Target, acyl carrier protein: MSTIEERVKKIIIEQLGVKEDEVKPEASFVEDLGADSLDTVELVMALEEEFDTEIPDEEAEKITTVQSAIDYIQNNQ

Starting nanobody, numbered sequentially along the chain: EVQLVESGGGLVQPGGSLRLSCAASGFTFSGYIMSWVRQAPGKGLEWIGRIFRRGIAYYNPSLKSLVTISRDNSKNTLYLQMNSLRAEDTATYYCAREEFDFEYYHFAMDIWGQGTTVTVSS

Computed backbone of the complex, before any changes:
């Protein structure tokens, strides 16, 4: 069973190659989870595919932490 | 020199399977997103799928059940596994390197292989 939060966290784990216990709400993809710029593009594309949505570039730029990714998906379903 | 060289094409019977390889040289393969594209005789290009640097792949929905893309970064090699092949899968298959353009926010395929031909026929 997967909530939106669980599905987003799974994508982050898979795309960034991090451990589940590192994926805390406040964690920054770049500063805390070791993502580079291409990693963040790949992450956004993975979210779009998982949730069958399109994330505008302006909104994608704001998705910088685990919680911001969860919030975006929850607010744009 | 940056090169992509496809191999593994040939004649295969309907219902058969085939694995294509794409050998990369002249660049850091593990740092690039890669894709497979095909072109049937007399048709336009059809995107098959894209594989991210860590090996997660995304596919053209119409082909998703027939293909699997994988990569081995230690061998600088991209793979396309095709199963349950049909006559309409007859095509030239190309691998391509994708580059992300942060100015225009899109992917472009900047380096292409010469292609390998797959013929599905009795």
């Amino acid at each position: 069973m997967s909530t939106i939060e669980e599905r987003v966290k799974k994508i982050i784990i898979e795309q960034l190659g991090v451990k589940e216990d590192e994926v805390k709400p406040e964690a920054s993809f770049v500063e805390d989870l070791g993502a580079d710029s291409l990693d963040t593009v790949e992450l956004v594309m993975a979210l779009e595919e998982e949730f069958d949505t399109e994330i505008p570039d302006e909104e994608a730029e704001k998705i910088t932490t685990v919680q911001s990714a969860i919030d975006y998906i929850q607010n744009n379903q | 020199e940056v090169q992509l060289v496809e191999s593994g094409g040939g004649l295969v019977q309907p219902g058969g399977s085939l694995r294509l390889s794409c050998a990369a040289s002249g660049f850091t393969f593990s740092g690039y997103i890669m894709s497979w594209v095909r072109q049937a005789p007399g048709k336009g290009l059809e995107w098959i799928g894209r594989i991210f640097r860590r090996g997660i792949a995304y596919y053209n929905p119409s082909l998703k059940s027939l293909v699997t893309i994988s990569r081995d970064n230690s061998k600088n090699t991209l793979y396309l596994q095709m199963n349950s092949l049909r006559a309409e899968d007859t095509a030239t298959y190309y691998c391509a390197r994708e580059e992300f353009d942060f100015e225009y926010y899109h992917f472009a395929m900047d380096i292409w292989g010469q292609g390998t031909t797959v013929t599905v026929s009795s």

All structures and binding changes described here are computed predictions, not experimental observations.

## Variant 1: positions 31 and 52

The starting nanobody is the first template, the design against which swaps are judged. In G31→T + F52→G, the CDR1 glycine only grazes target L38, while the CDR2 phenylalanine rests against target Q15, E42 and M45.

Predicted binding is about the same, and the template stays. T31 finds no lasting contact and G52 hardly reaches the target, but binder Y58 picks up target M45 and a hydrogen bond to the E42 backbone. Such adjustments may offset the missing ring.

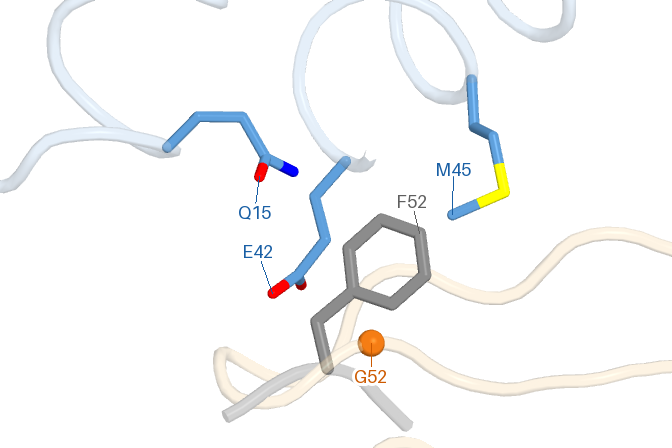
F52→G beside target Q15, E42 and M45, with the old side chain gray, the new one orange and target residues blue. These views use one predicted model apiece and draw its polar contacts as dashes; a bond that most other predictions lack is treated as absent in the text.

## Variant 2: positions 52, 53 and 54

F52→N + R53→S + R54→I replaces that ring and the arginines after it. R53 forms salt bridges with target D36, D39 and E42 and touches L38; R54 hydrogen-bonds to the target backbone at Q15 and L16.

The variant is predicted to bind far worse. It has no reliable bound structure, so new contacts cannot be read. Removing positive charge from opposite an acidic surface is a plausible cause.

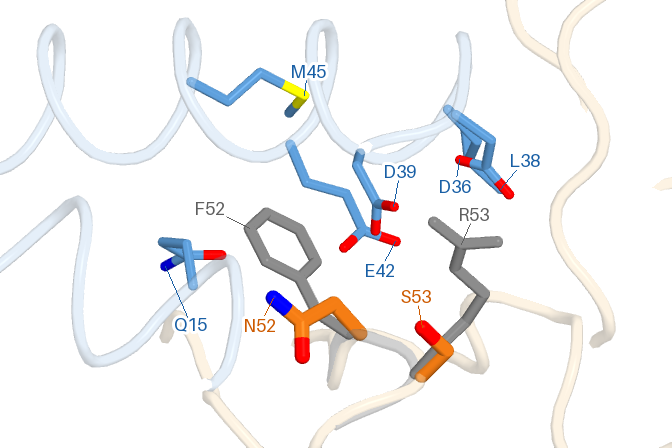
R53→S + F52→N, overlaid on the template's pose, near target Q15, D36, D39, E42 and M45.

## Variant 3: positions 52 and 53

F52→H + R53→W puts a more polar ring where phenylalanine meets target M45, and a bulky, neutral one where arginine meets target D36, D39 and E42.

Modelled binding is far worse, with no dependable placement on the target. Tryptophan cannot form salt bridges, which may explain the loss, although the histidine could also contribute.

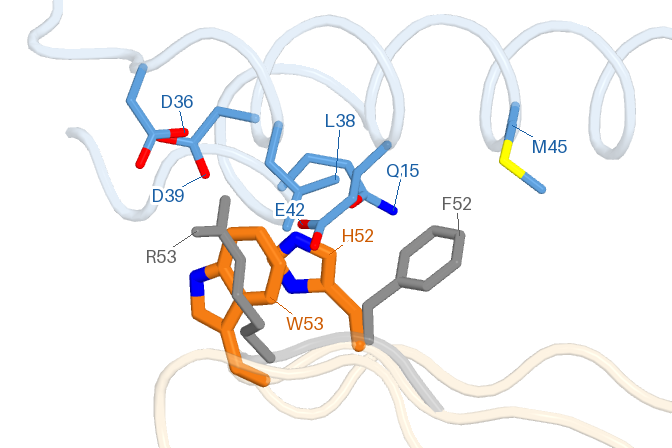
R53→W + F52→H, overlaid on the template's pose, near target D36, L38, D39, E42 and M45.

## Variant 4: positions 52 and 102

F52→R + F102→Y exchanges the ring beside target Q15, E42 and M45, and adds a hydroxyl to a CDR3 ring lying against target S37 and V41.

This pair is expected to bind far worse, and the complex is too uncertain for contacts to explain why. Evidently, adding positive charge does not guarantee a better prediction against an acidic target.

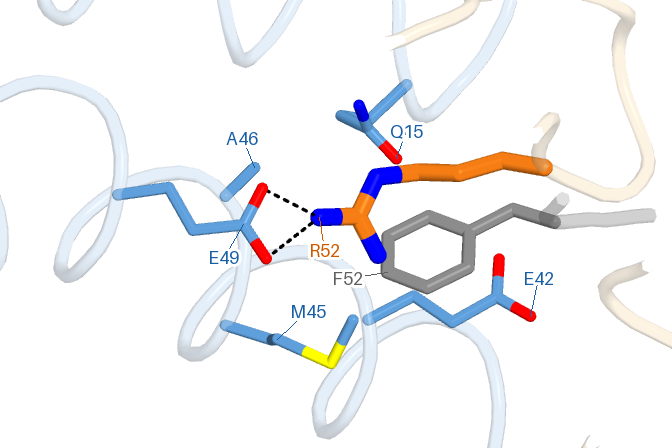
F52→R with target Q15, E42, M45, A46 and E49.

## Variant 5: positions 56, 59 and 105

Next comes I56→R + Y59→T + Y105→R. I56 lies against target E14 and Q15, Y59 has no persistent target contact, and Y105 touches target D57.

The variant is predicted to bind better and becomes the template, carrying all three swaps forward. R56 forms salt bridges with target E14, E49 and E50, R105 adds one with target D57, and T59 remains uninvolved. Placing arginines within reach of carboxylates probably drives the gain, though no swap is tested alone.

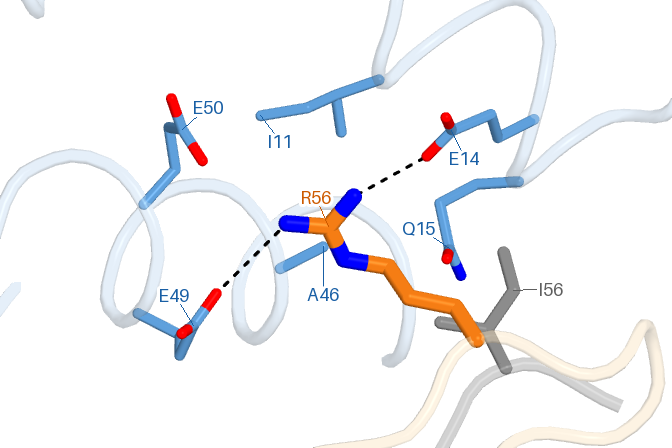
I56→R among target E14, Q15, A46, E49 and E50.

## Variant 6: position 52

F52→L trims a side chain that, in the current template, contacts target E42, M45 and A46.

Computed binding is better, and L52 joins the template. Leucine still touches target E42 and M45. Nearby, binder R53 gains a backbone hydrogen bond with target E42, and binder Y58 bonds to the backbone of target M45. A smaller hydrophobic residue may preserve the useful packing while letting its neighbors settle.

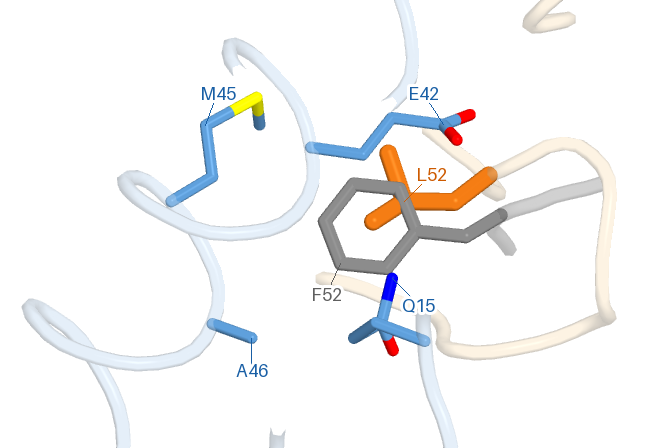
F52→L beside target Q15, E42, M45 and A46.

## Variant 7: position 53

R53→K keeps the positive charge of the residue that pairs with target D36, D39 and E42.

The model predicts worse binding. Lysine retains the packing and the bridges to target D36 and D39, but loses the bridge to E42. Arginine's broad guanidinium group probably spans this acidic cluster in a way that lysine's compact amino group cannot.

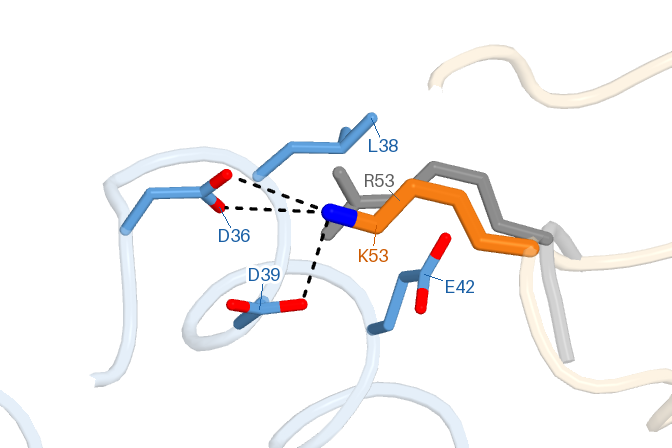
R53→K facing target D36, L38, D39 and E42.

## Variant 8: positions 33 and 105

I33→E + R105→G alters a CDR1 isoleucine resting on target L38 and E42, along with the CDR3 arginine paired with target D57.

Predicted binding is far worse. E33 keeps the same neighbors but brings a negative charge close to target E42, while G105 loses hold of the target. Repulsion and the lost salt bridge are both likely costs, and their shares cannot be separated.

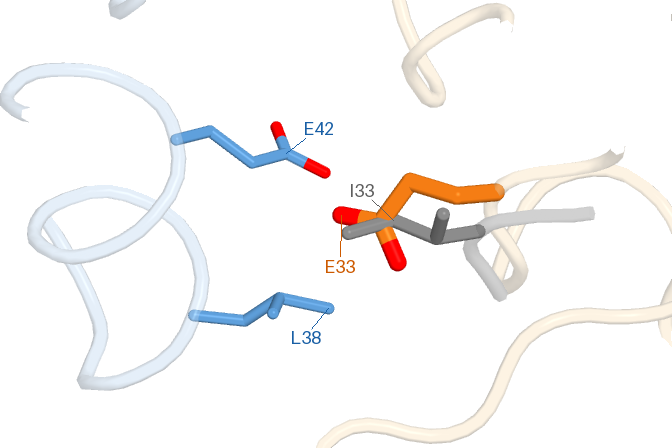
I33→E next to target L38 and E42.

## Variant 9: positions 33 and 53

I33→T + R53→E changes two residues that touch target L38 and E42, reversing the charge that faces D36, D39 and E42.

The variant is computed to bind far worse, and no trustworthy complex emerges. Glutamate would probably be repelled by the acidic cluster, and threonine may also provide less hydrophobic contact.

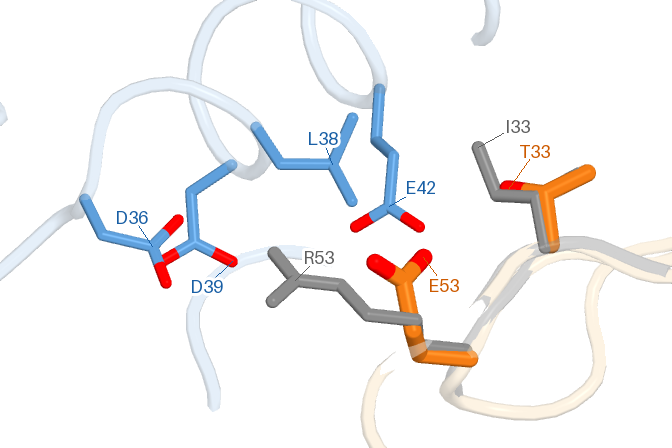
R53→E + I33→T, overlaid on the template's pose, with target D36, L38, D39 and E42.

## Variant 10: positions 52, 54 and 56

L52→N + R54→N + R56→L lies wholly in CDR2. L52 contacts target E42 and M45, R54 bonds to the backbone of target Q15, and R56 pairs with target E14, E49 and E50.

Binding is expected to be far worse. N52 loses target M45, and N54 and L56 merely brush target Q15, with the arginines' hydrogen bond and salt bridges gone. The combined loss of packing and polar contacts probably loosens the loop's grip.

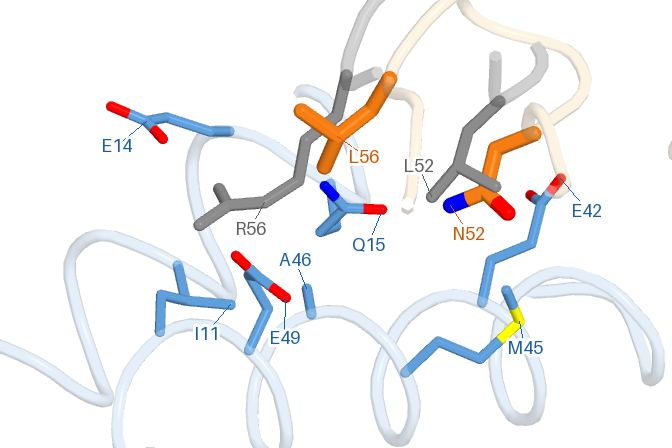
R56→L + L52→N near target E14, Q15, E42, M45 and E49.

## Variant 11: positions 53, 56 and 58

R53→K + R56→F + Y58→F changes the arginines at the target's D36/D39/E42 and E14/E49/E50 clusters. It also removes the hydroxyl of Y58, which bonds to the target backbone at M45 and A46.

Predicted binding is essentially unchanged, so the template is retained. K53 again lacks the bridge to target E42, F56 lies against target Q15, A46 and E49, and F58 stays on target M45 and E49. Since R53→K alone is unfavorable, the phenylalanines together appear to compensate, perhaps through packing.

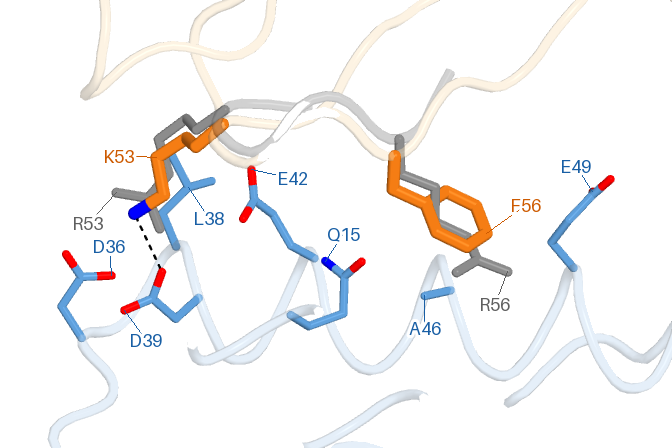
R53→K + R56→F with target Q15, D36, D39, E42, A46 and E49.

## Variant 12: positions 54 and 107

In R54→Q + F107→Y, the outgoing arginine bonds to the backbone of target Q15, and the CDR3 phenylalanine touches target M45.

The prediction is far worse binding, without a credible bound arrangement. Either the lost charge or a hydroxyl introduced near the methionine could be responsible; there are no reliable contacts to decide between them.

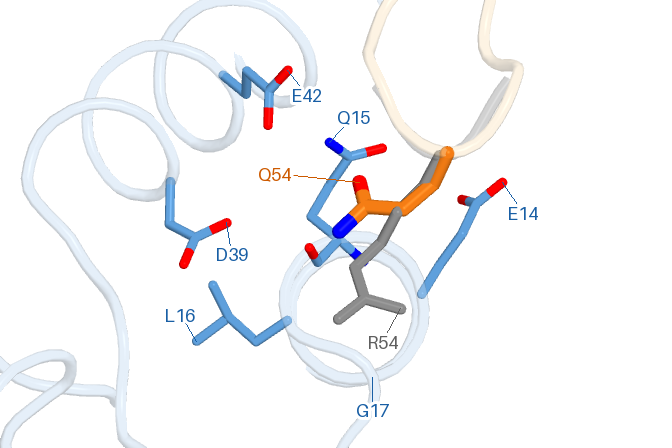
R54→Q, overlaid on the template's pose, near target Q15, L16, D39 and E42.

## Variant 13: positions 56 and 58

R56→I + Y58→R moves an arginine along CDR2. The template's R56 pairs with target E14, E49 and E50, while Y58 lies on target M45 and E49 and bonds to the nearby backbone.

This variant is modelled to bind worse. I56 touches target Q15 and A46, and R58 forms a salt bridge with target E48, which apparently does not repay the lost interactions. Net charge is unchanged, suggesting that placement matters.

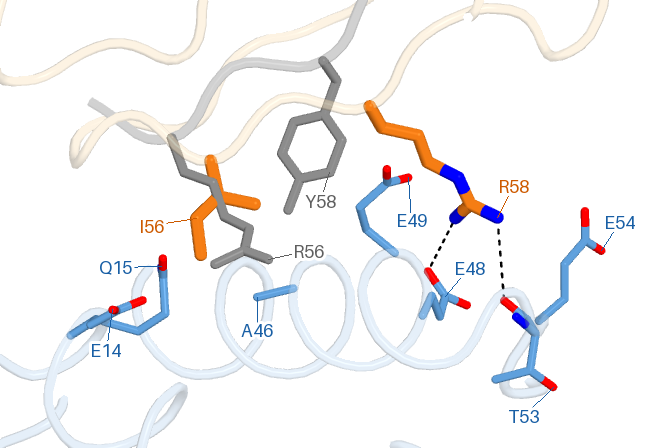
R56→I + Y58→R among target E14, Q15, A46, E48 and E49.

## Variant 14: positions 52, 58 and 102

L52→W + Y58→H + F102→R replaces two residues that touch target M45, plus the ring against target S37 and V41.

Computed binding is far worse. W52 spreads across target Q15, E42, M45 and A46, but H58 retains only target E49, and R102 scarcely meets target S37. Binder R53 also loses its backbone hydrogen bond with target E42. Tryptophan may displace its neighbors while the other swaps give up hydrophobic contact.

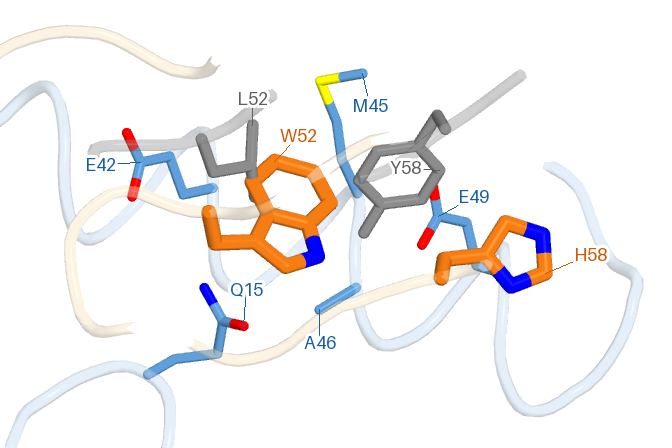
L52→W + Y58→H beside target Q15, E42, M45, A46 and E49.

## Variant 15: positions 58 and 100

Y58→S + F100→Y removes the ring on target M45 and E49 and adds a hydroxyl to the CDR3 ring on target V41.

The pair is predicted to bind better, and both swaps enter the template. S58 only skims target E49, and Y100 stays on target V41, so the local contacts do not explain the gain. Elsewhere, binder R50, F102 and R105 gain contact with target M45, L38 and E61, respectively, while the salt bridge to target D57 is lost. A small shift of the whole interface may be responsible.

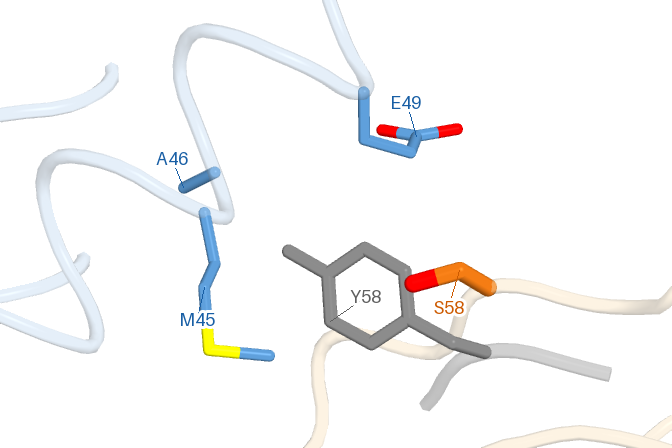
Y58→S near target M45, A46 and E49.

## Variant 16: positions 100 and 102

Y100→F + F102→Y transfers a hydroxyl from the ring on target V41 to the ring on target S37 and L38.

Expected binding stays about level, and the template is kept. F100 still touches target V41, while Y102 hydrogen-bonds to target S37 and the L38 backbone. These bonds may simply replace those the groups would make with water.

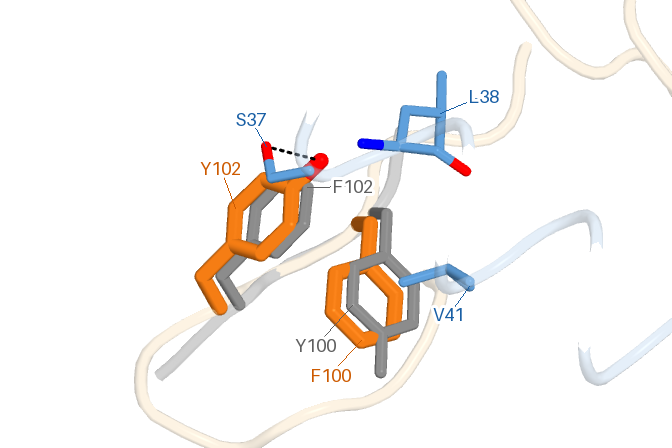
F102→Y + Y100→F with target S37, L38 and V41.

## Variant 17: positions 31, 57 and 58

G31→P + A57→R + S58→T changes residues with only faint contacts: G31 with target L38, and the other two with target E49.

The variant is predicted to bind far worse, and its position on the target is uncertain. The old contacts offer no explanation. Proline might distort CDR1, or the larger side chains might disturb CDR2.

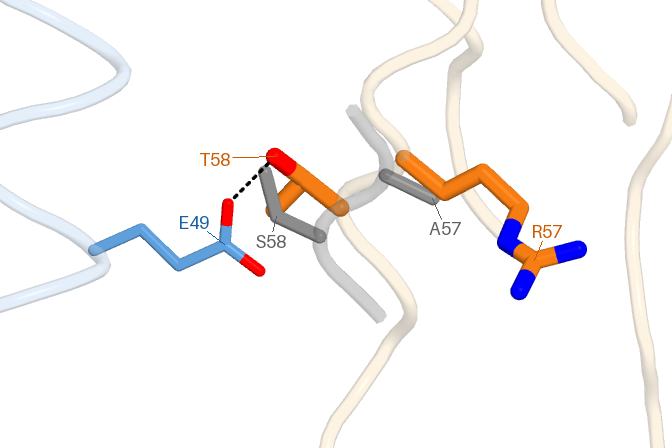
S58→T + A57→R beside target E49.

## The resulting design

The best design is variant 15, which is predicted to bind far better than the starting nanobody and has a confidently modelled interface. It carries F52→L + I56→R + Y58→S + Y59→T + F100→Y + Y105→R.

Its sequence: EVQLVESGGGLVQPGGSLRLSCAASGFTFSGYIMSWVRQAPGKGLEWIGRILRRGRASTNPSLKSLVTISRDNSKNTLYLQMNSLRAEDTATYYCAREEYDFEYRHFAMDIWGQGTTVTVSS

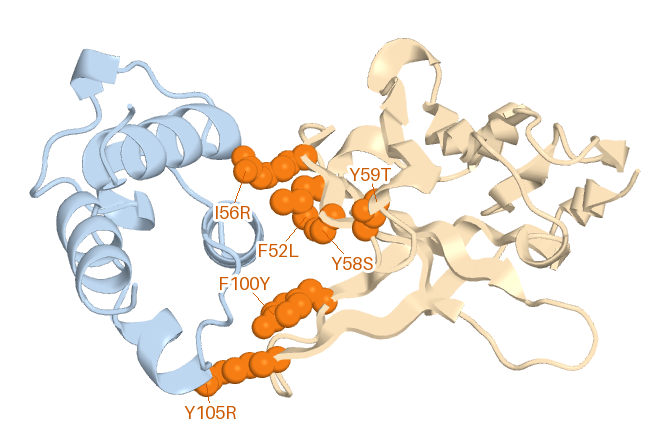
The final complex, with the target pale blue, the binder pale orange and side chains that differ from the start as orange spheres.

## What the target asks of a binder

The predictions favor positive side chains placed precisely against the target's acidic groups. The clearest case is binder R53, which spans target D36, D39 and E42 and outperforms lysine. R56 reaches target E14, E49 and E50, although phenylalanine is tolerated there in one combination. R105 sits by target D57 and E61, and R54 holds the backbone of target Q15; the evidence for these last three arginines comes from combined swaps.

Around target L38, V41, E42 and M45, the predictions favor well-fitted hydrophobic packing, supplied by binder I33, L52 and the aromatic rings at 100, 102 and 107. Leucine is preferred to phenylalanine at 52. Either phenylalanine or tyrosine can serve at 100 and 102 in a suitable combination, and 58 can be as small as serine.

The changes to avoid, each predicted to bind far worse in combination with others, are acidic residues at binder positions 33 or 53, loss of positive charge at 53 or 54, and polar, charged or very bulky residues at 52.